Client: The target is a substrate-binding protein of the LysR transcriptional regulator family from Parasutterella, possibly just one domain of it. The site spans several strands and their neighbouring loops and helices.

Target sequence: MQKFTAQYPHVHFEIYSADSDDLKRSMDENKLDLAILLEPVESAKYDKTSIPAKDRWGLVVRKADFPSDRKEMTFSEVVATPLILPRRFIVLEEISSWLEVSDKDLKVAAYHNLPSNALDLISSGMGALLCVEGSFTNRGKSGLRFVPITPERVSGHVAVKKKKSYR

Starting minibinder, 73 residues: SMIVTITLRVRDRKTGRIVEIEITIDYDTGSASVRLLDDDPDPDIVAAIVEGVARAILGRLPDDAEFGIRIRI

Modelled complex:
């Protein structure tokens, strides 16, 4: 992106990181031209296109708690772990269904509105962050790593924009 | 399939003109193409929108798995 501004000086991009509820609100307020939302998400009111890339679910943990030779985590291990969970109920219900437990059987250390806000909580030992891999990929925070959960669950993404208010 | 197609309608605030385009992004090749849906827009503006949106969607930005984009011309 650094070279992009020199090549296209008359076009600027504003990028907003937020959860799907906040992104939908910004879209409804005409503050966005496009949003990429993580499934599951209620999106029927928008023009939408499925994005083919899938993003697997897992935990972000302290490396000290999960040696590098551990390549995956089981449902039983997830349920036994204090978790930092997304606040959105539709996501929590999907997670509980996948893990085959009631949401009341999960050990909740905290709820977050955006996975990136939770990284210091992981480092402090509060719990492991449950997220899709893409929420962590470029964050490279020292001492943390992503561990996928097996059996695997993936989420897709949808690109959304407002439907035309006039044809 | 590894193809995504997005229609965008962006107002050029300096001229008042609407840039309406259809962007097709191919994940297998990492390439993008465009179809113009409205009158003959400035090709440099079209190129900027296509490249910026394609880079964002091909998993580059932001650091989070969900995000919003505002385009200013």
């Amino acid at each position: 992106m650094q070279k992009f501004t020199a090549q296209y000086p008359h076009v600027h991009f504003e990028i907003y990181s937020a959860d799907s509820d906040d992104l939908k609100r910004s879209m409804d307020e005409n503050k966005l031209d496009l949003a990429i939302l993580l499934e599951p998400v209620e999106s029927a009111k928008y023009d939408k296109t499925s994005i083919p890339a899938k993003d697997r679910w897992g935990l972000v943990v302290r490396k000290a708690d999960f040696p590098s030779d551990r390549k995956e985590m089981t449902f039983s291990e997830v349920v036994a772990t204090p978790l930092i969970l997304p606040r959105r109920f539709i996501v929590l219900e999907e997670i509980s269904s996948w893990l085959e437990v009631s949401d009341k059987d999960l050990k909740v250390a905290a709820y977050h509105n955006l996975p990136s806000n939770a990284l210091d909580l992981i480092s402090s030992g509060m719990g492991a962050l449950l997220c899709v891999e893409g929420s962590f990929t470029n964050r490279g925070k020292s001492g943390l790593r992503f561990v996928p959960i097996t059996p695997e669950r993936v989420s897709g993404h949808v690109a959304v924009k407002k439907k035309k208010s006039y044809r | 399939s590894m193809i995504v197609t997005i229609t965008l309608r962006v107002r050029d605030r300096k001229t008042g003109r609407i840039v309406e385009i259809e962007i097709t992004i191919d994940y297998d090749t990492g390439s993008a193409s465009v179809r113009l849906l409205d009158d003959d827009p400035d090709p440099d503006i079209v190129a900027a929108i296509v490249e910026g949106v394609a880079r964002a969607i091909l998993g580059r930005l932001p650091d989070d798995a969900e995000f919003g984009i505002r385009i200013r011309i």

How do they meet?

Consultant: The binder's fourth strand forms backbone hydrogen bonds with two target segments, His12 to Tyr16 and Asp33 to Ile36, while its first strand and helix add contacts nearby. All structures and binding outcomes here are computational estimates, with none measured.

Client: What about aspartate in place of Thr7 and threonine in place of Arg72?

Consultant: Binder Thr7 grazes target Lys161, while Arg72 pairs with the target's His12 backbone and forms a salt bridge with its Glu14. Predicted affinity holds steady, so the starting design remains the parent, the base for further swaps. Asp7 makes a backbone hydrogen bond to target Lys161, and Thr72 keeps only the backbone pairing. The salt bridge seems dispensable, unless the swaps offset each other.

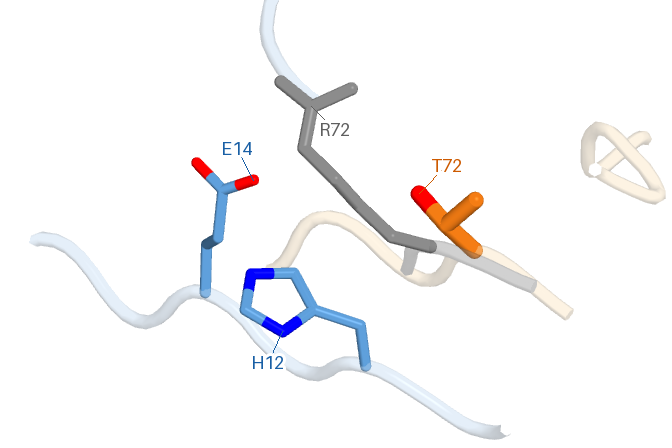
Threonine in place of Arg72 near target His12 and Glu14, with the old side chain gray, the new one orange and target residues blue. The close-ups each come from a single predicted structure, whose polar contacts are dashed; a bond that most other predictions lack is treated as absent in the text.

Client: And proline in place of Ile71, with phenylalanine in place of Arg72?

Consultant: Ile71 rests on target Phe13 and bonds through its backbone to target Asp33; Arg72 holds the target's His12 and Glu14. Predicted affinity decreases sharply, and no reliable bound arrangement emerges. Proline lacks a backbone amide hydrogen and plausibly disrupts the strand, though phenylalanine may contribute.

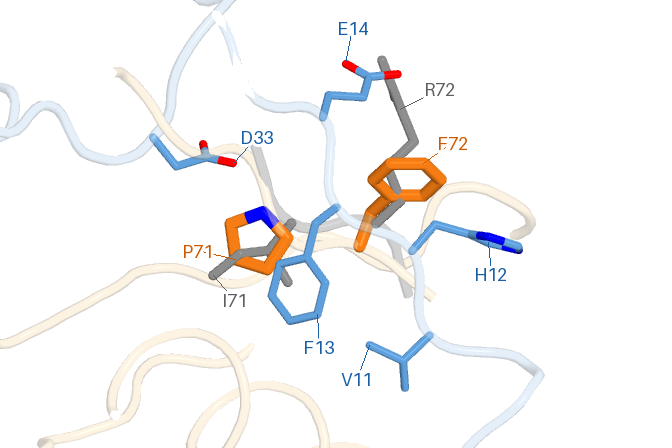
Proline in place of Ile71 and phenylalanine in place of Arg72, near target His12, Phe13, Glu14 and Asp33.

Client: How about leucine in place of Ile45 and lysine in place of Ala48?

Consultant: Both helix residues touch target Val11, and Ala48 also meets target Tyr8. This variant's predicted affinity decreases. Leu45 shifts to Tyr8, while Lys48 contacts target Phe4 and bonds to the backbone of Tyr8 and Val11. Binder Glu51 loses its hydrogen bond to Tyr8, suggesting the helix sits less comfortably.

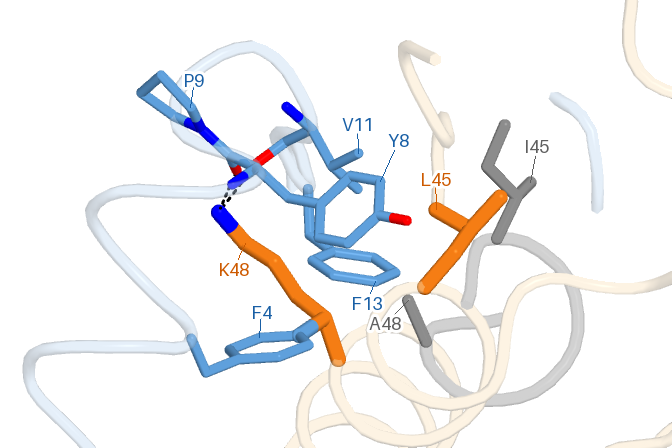
Leucine in place of Ile45 and lysine in place of Ala48, near target Phe4, Tyr8 and Val11.

Client: What comes of lysine in place of Arg9 and histidine in place of Ala65?

Consultant: Arg9 lies near the similarly charged target Lys164, and the loop backbone at Ala65 bonds to target His157. There is a large decrease in predicted affinity. Lys9 keeps the like-charge pairing, and His65 hydrogen-bonds to target Gly134 and His157, but binder Ile69 leaves target Phe13. A bulkier loop might displace the adjoining strand, though neither swap is isolated.

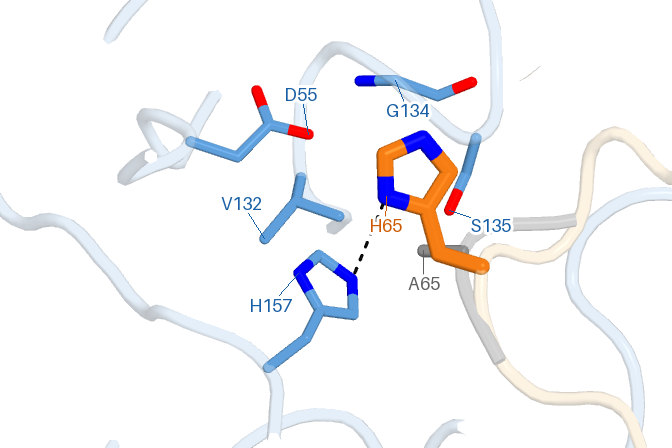
Histidine in place of Ala65, near target Gly134 and His157.

Client: And asparagine in place of Asp63?

Consultant: That loop residue leans on target Arg139. Predicted affinity is about the same, and the parent stays. Asn63 hydrogen-bonds to target Asn138 and Arg139, perhaps merely trading a charge attraction for neutral bonds.

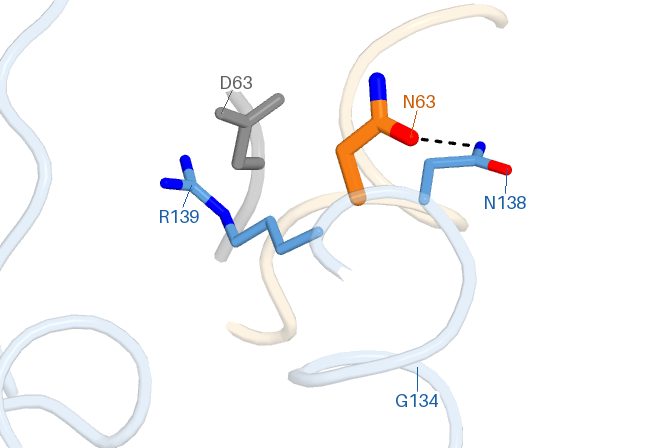
Asparagine in place of Asp63, near target Asn138 and Arg139.

Client: What about threonine in place of Ser1 and leucine in place of Arg9?

Consultant: Ser1 has no lasting contact, and Arg9 is beside target Lys164. Predicted affinity decreases greatly. Thr1 brushes target Pro52, and Leu9 scarcely reaches target Asp33 and Lys164. Removing an apparent repulsion might be expected to help, so the contacts leave this unexplained.

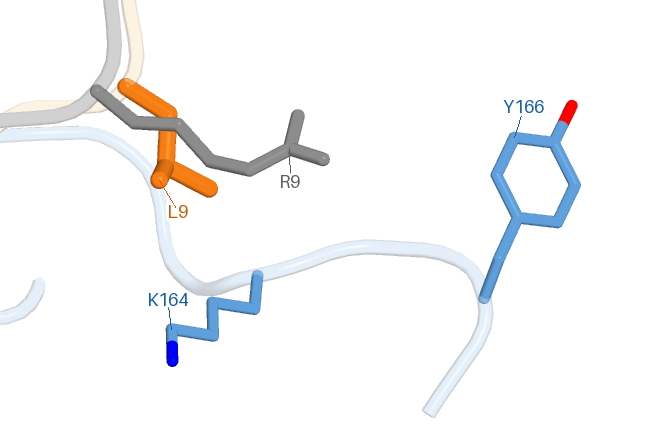
Leucine in place of Arg9, near target Lys164 and Tyr166.

Client: Suppose the binder has methionine in place of Glu66 and histidine in place of Ile71?

Consultant: Glu66 nestles among target Asp19, Ser20, Leu37 and Leu38, hydrogen-bonding to Ser20 and the Leu38 backbone. Ile71 covers target Phe13. A steep decrease in predicted affinity follows, with no dependable placement of the binder. Methionine cannot reproduce those polar bonds, and histidine is less hydrophobic than isoleucine; either could be responsible.

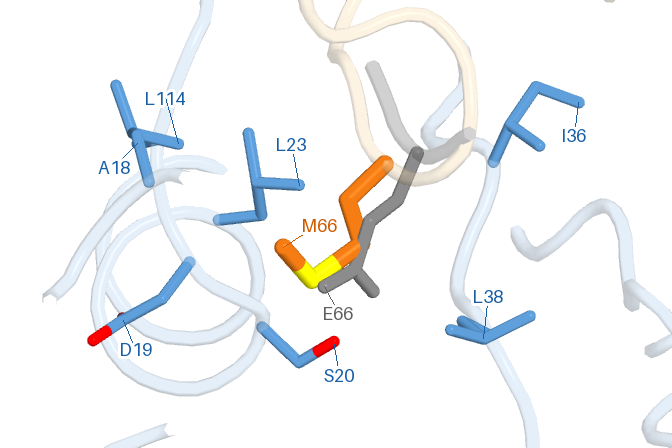
Methionine in place of Glu66, near target Asp19, Ser20 and Leu38.

Client: And methionine in place of Ile71, alone?

Consultant: Ile71 again starts against target Phe13 and Asp33. Predicted affinity decreases. Met71 keeps both contacts, but the binder's first strand loses contacts with target Thr49 and Leu34. Isoleucine's branched, strand-favoring shape probably positions the binder better than flexible methionine does.

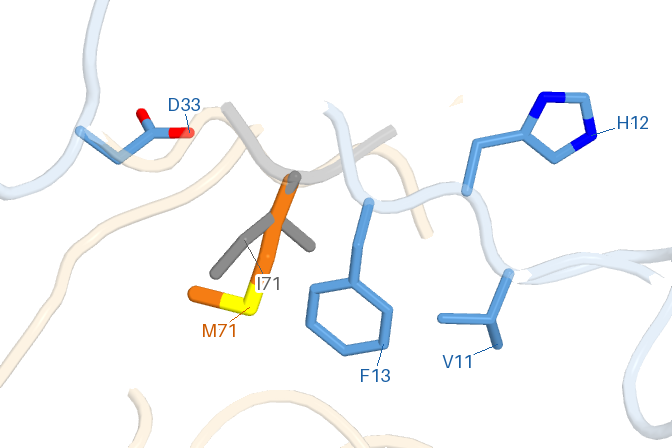
Methionine in place of Ile71, near target Phe13 and Asp33.

Client: What about isoleucine in place of Val10 and tyrosine in place of Leu61?

Consultant: Neither Val10, in the first strand, nor Leu61, in a loop, touches the target consistently. Predicted affinity increases, and this variant becomes the parent. Ile10 now reaches target Asp33, and Tyr61 lies against target Ile15. The larger side chains may fill unused space, though the credit belongs to the pair.

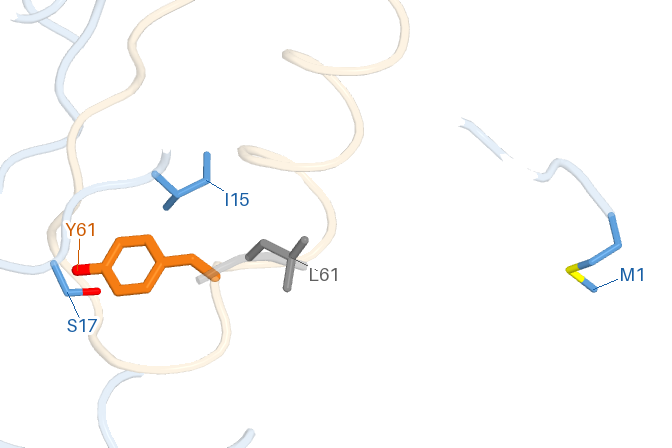
Tyrosine in place of Leu61, near target Met1, Ile15 and Ser17.

Client: And serine in place of Ile6, with phenylalanine in place of Ile45?

Consultant: Ile6, in the binder's first strand, rests on target Leu34, and Ile45, in its helix, on target Val11. Predicted affinity decreases drastically, leaving no trustworthy bound structure. Serine presumably gives up hydrophobic packing and phenylalanine may crowd the helix, but their effects cannot be separated.

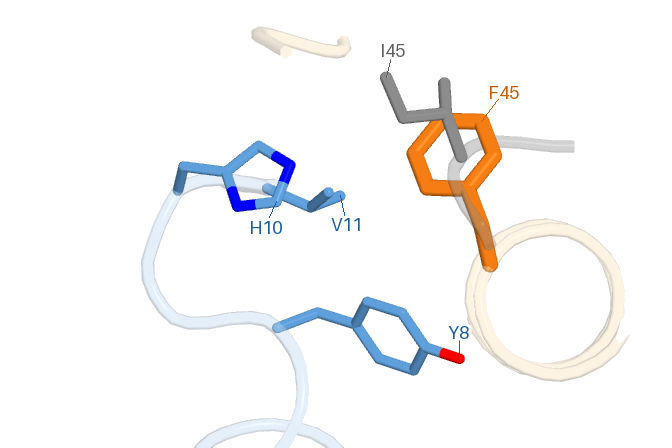
Phenylalanine in place of Ile45, near target Tyr8, His10 and Val11.

Client: How does phenylalanine in place of Asp64 fare?

Consultant: In this parent, the loop's Asp64 touches target Leu114, bonds to the target's Ser116 backbone and forms a salt bridge with its Arg139. Predicted affinity hardly moves, so the swap is dropped. Phe64 settles against target Ser17, and that packing may balance the lost polar contacts.

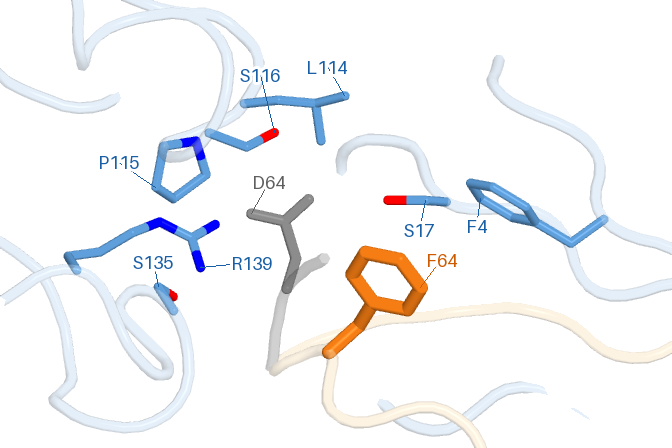
Phenylalanine in place of Asp64, near target Ser17, Leu114, Ser116 and Arg139.

Client: And aspartate in place of Tyr61?

Consultant: Tyr61 sits on target Ile15. Predicted affinity stays level, and the parent keeps tyrosine. Asp61 only skims target Met1, so the ring seems unnecessary. That hints that binder Ile10 matters more in the earlier pair, without proving it.

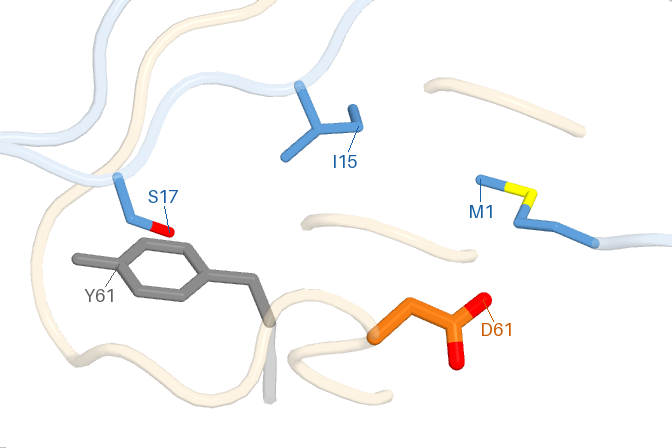
Aspartate in place of Tyr61, near target Met1, Ile15 and Ser17.

Client: What about leucine in place of Asp64?

Consultant: Asp64 engages target Leu114, Ser116 and Arg139. Here predicted affinity increases, and leucine is carried into the new parent. Leu64 makes only glancing contact with target Ile15, Ser17 and Gly134, while binder Asp63 gains a hydrogen bond to the target's Thr137 backbone. The loop may settle better; hydrophobicity alone is an unlikely reason, since phenylalanine brings no gain.

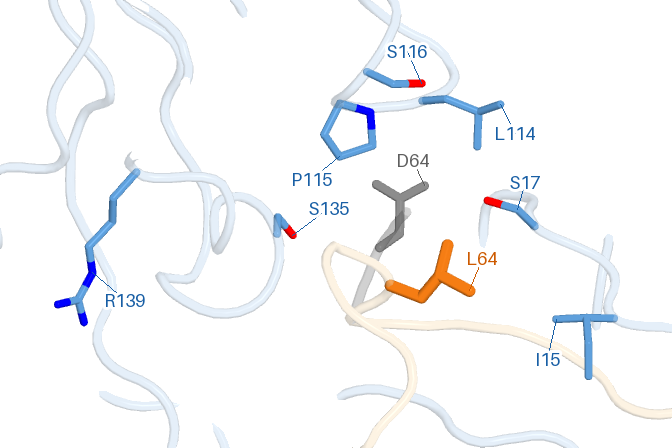
Leucine in place of Asp64, near target Ile15, Ser17, Ser116 and Arg139.

Client: And asparagine in place of Asp63, with leucine in place of Glu66?

Consultant: Asp63 now hydrogen-bonds to target Thr137 and Asn138, and Glu66 to the target's Leu38 backbone. The decrease in predicted affinity is large. Asn63 retains only faint contact, and Leu66 occupies the same niche without the hydrogen bond. Losing glutamate is a likely cause, but the earlier tolerance of Asn63 may not hold in this parent.

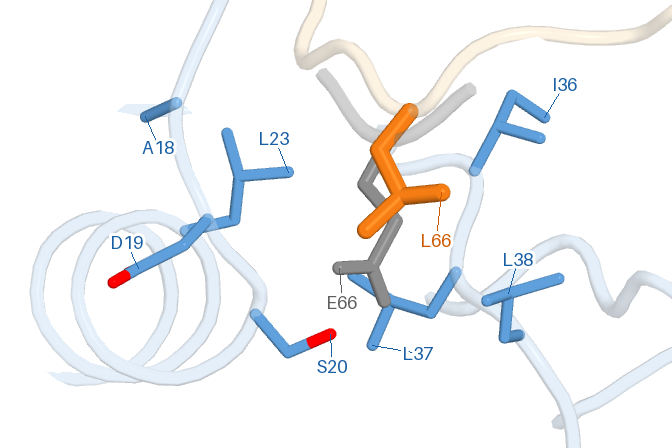
Leucine in place of Glu66, near target Asp19, Ser20, Leu37 and Leu38.

Client: How about glycine in place of Ala48?

Consultant: Ala48 touches target Val11. Predicted affinity is essentially unchanged, and alanine stays. Gly48 barely meets that surface, but binder Val53 and Ile73 gain contacts with target Phe13 and Val11 respectively, possibly compensating.

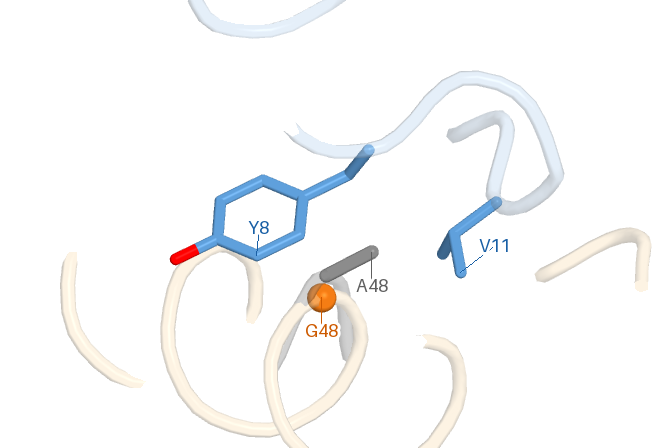
Glycine in place of Ala48, near target Tyr8 and Val11.

Client: And glutamate in place of Thr7?

Consultant: The Thr7 backbone bonds to target Lys161 in this parent. No real change in predicted affinity results, so threonine remains. Glu7 instead forms a salt bridge with target Lys164, apparently an even exchange.

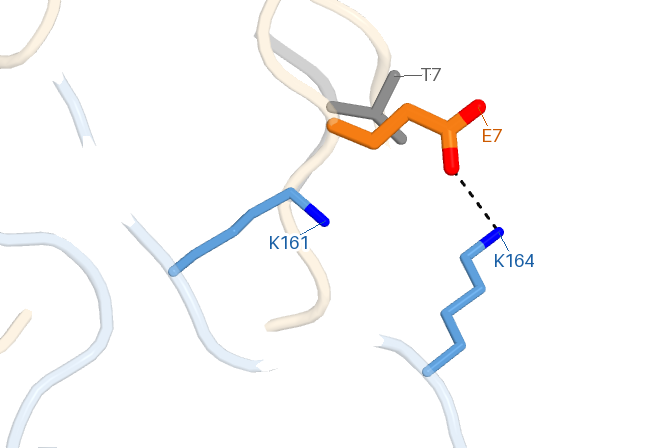
Glutamate in place of Thr7, near target Lys161 and Lys164.

Client: Which design comes out best?

Consultant: The one with isoleucine in place of Val10, tyrosine in place of Leu61 and leucine in place of Asp64. Its predicted affinity increases greatly over the start, and its interface is modelled with confidence.

Final sequence: SMIVTITLRIRDRKTGRIVEIEITIDYDTGSASVRLLDDDPDPDIVAAIVEGVARAILGRYPDLAEFGIRIRI

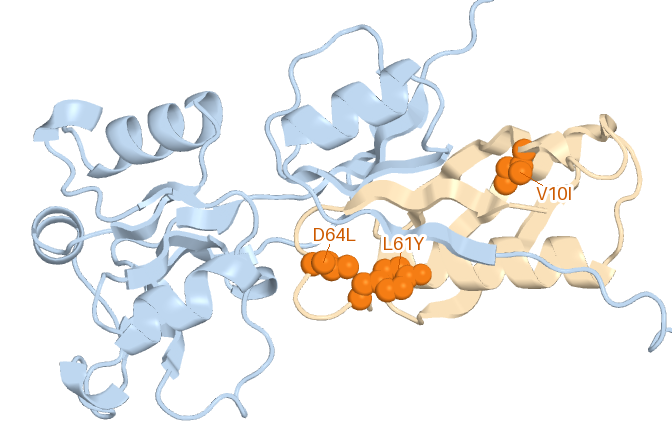
The whole final complex, with the target pale blue, the binder pale orange and side chains that differ from the start as orange spheres.

Client: What does this target want from a binder?

Consultant: The predictions favor an intact binder strand from Phe67 to Arg72, paired with the target's backbone, with hydrophobic Phe67, Ile69 and Ile71 covering target Phe13, Ile15 and Ile36. At binder position 71, branched isoleucine does better than methionine. In the preceding loop, they favor leucine at 64 and support keeping Asp63 and Glu66 as hydrogen-bond partners for target Thr137 and Leu38. Binder Ile10 and Tyr61 help as a pair, although position 61, like 7, tolerates an acidic residue.

The remaining cautions come from paired swaps and are less certain. The predictions favor keeping binder Ile6, Arg9 and Ile45, with small residues at 48 and 65, and avoiding proline or histidine at 71 and nonpolar replacements at 66. Extra hydrogen bonds or salt bridges alone do not reliably increase predicted affinity.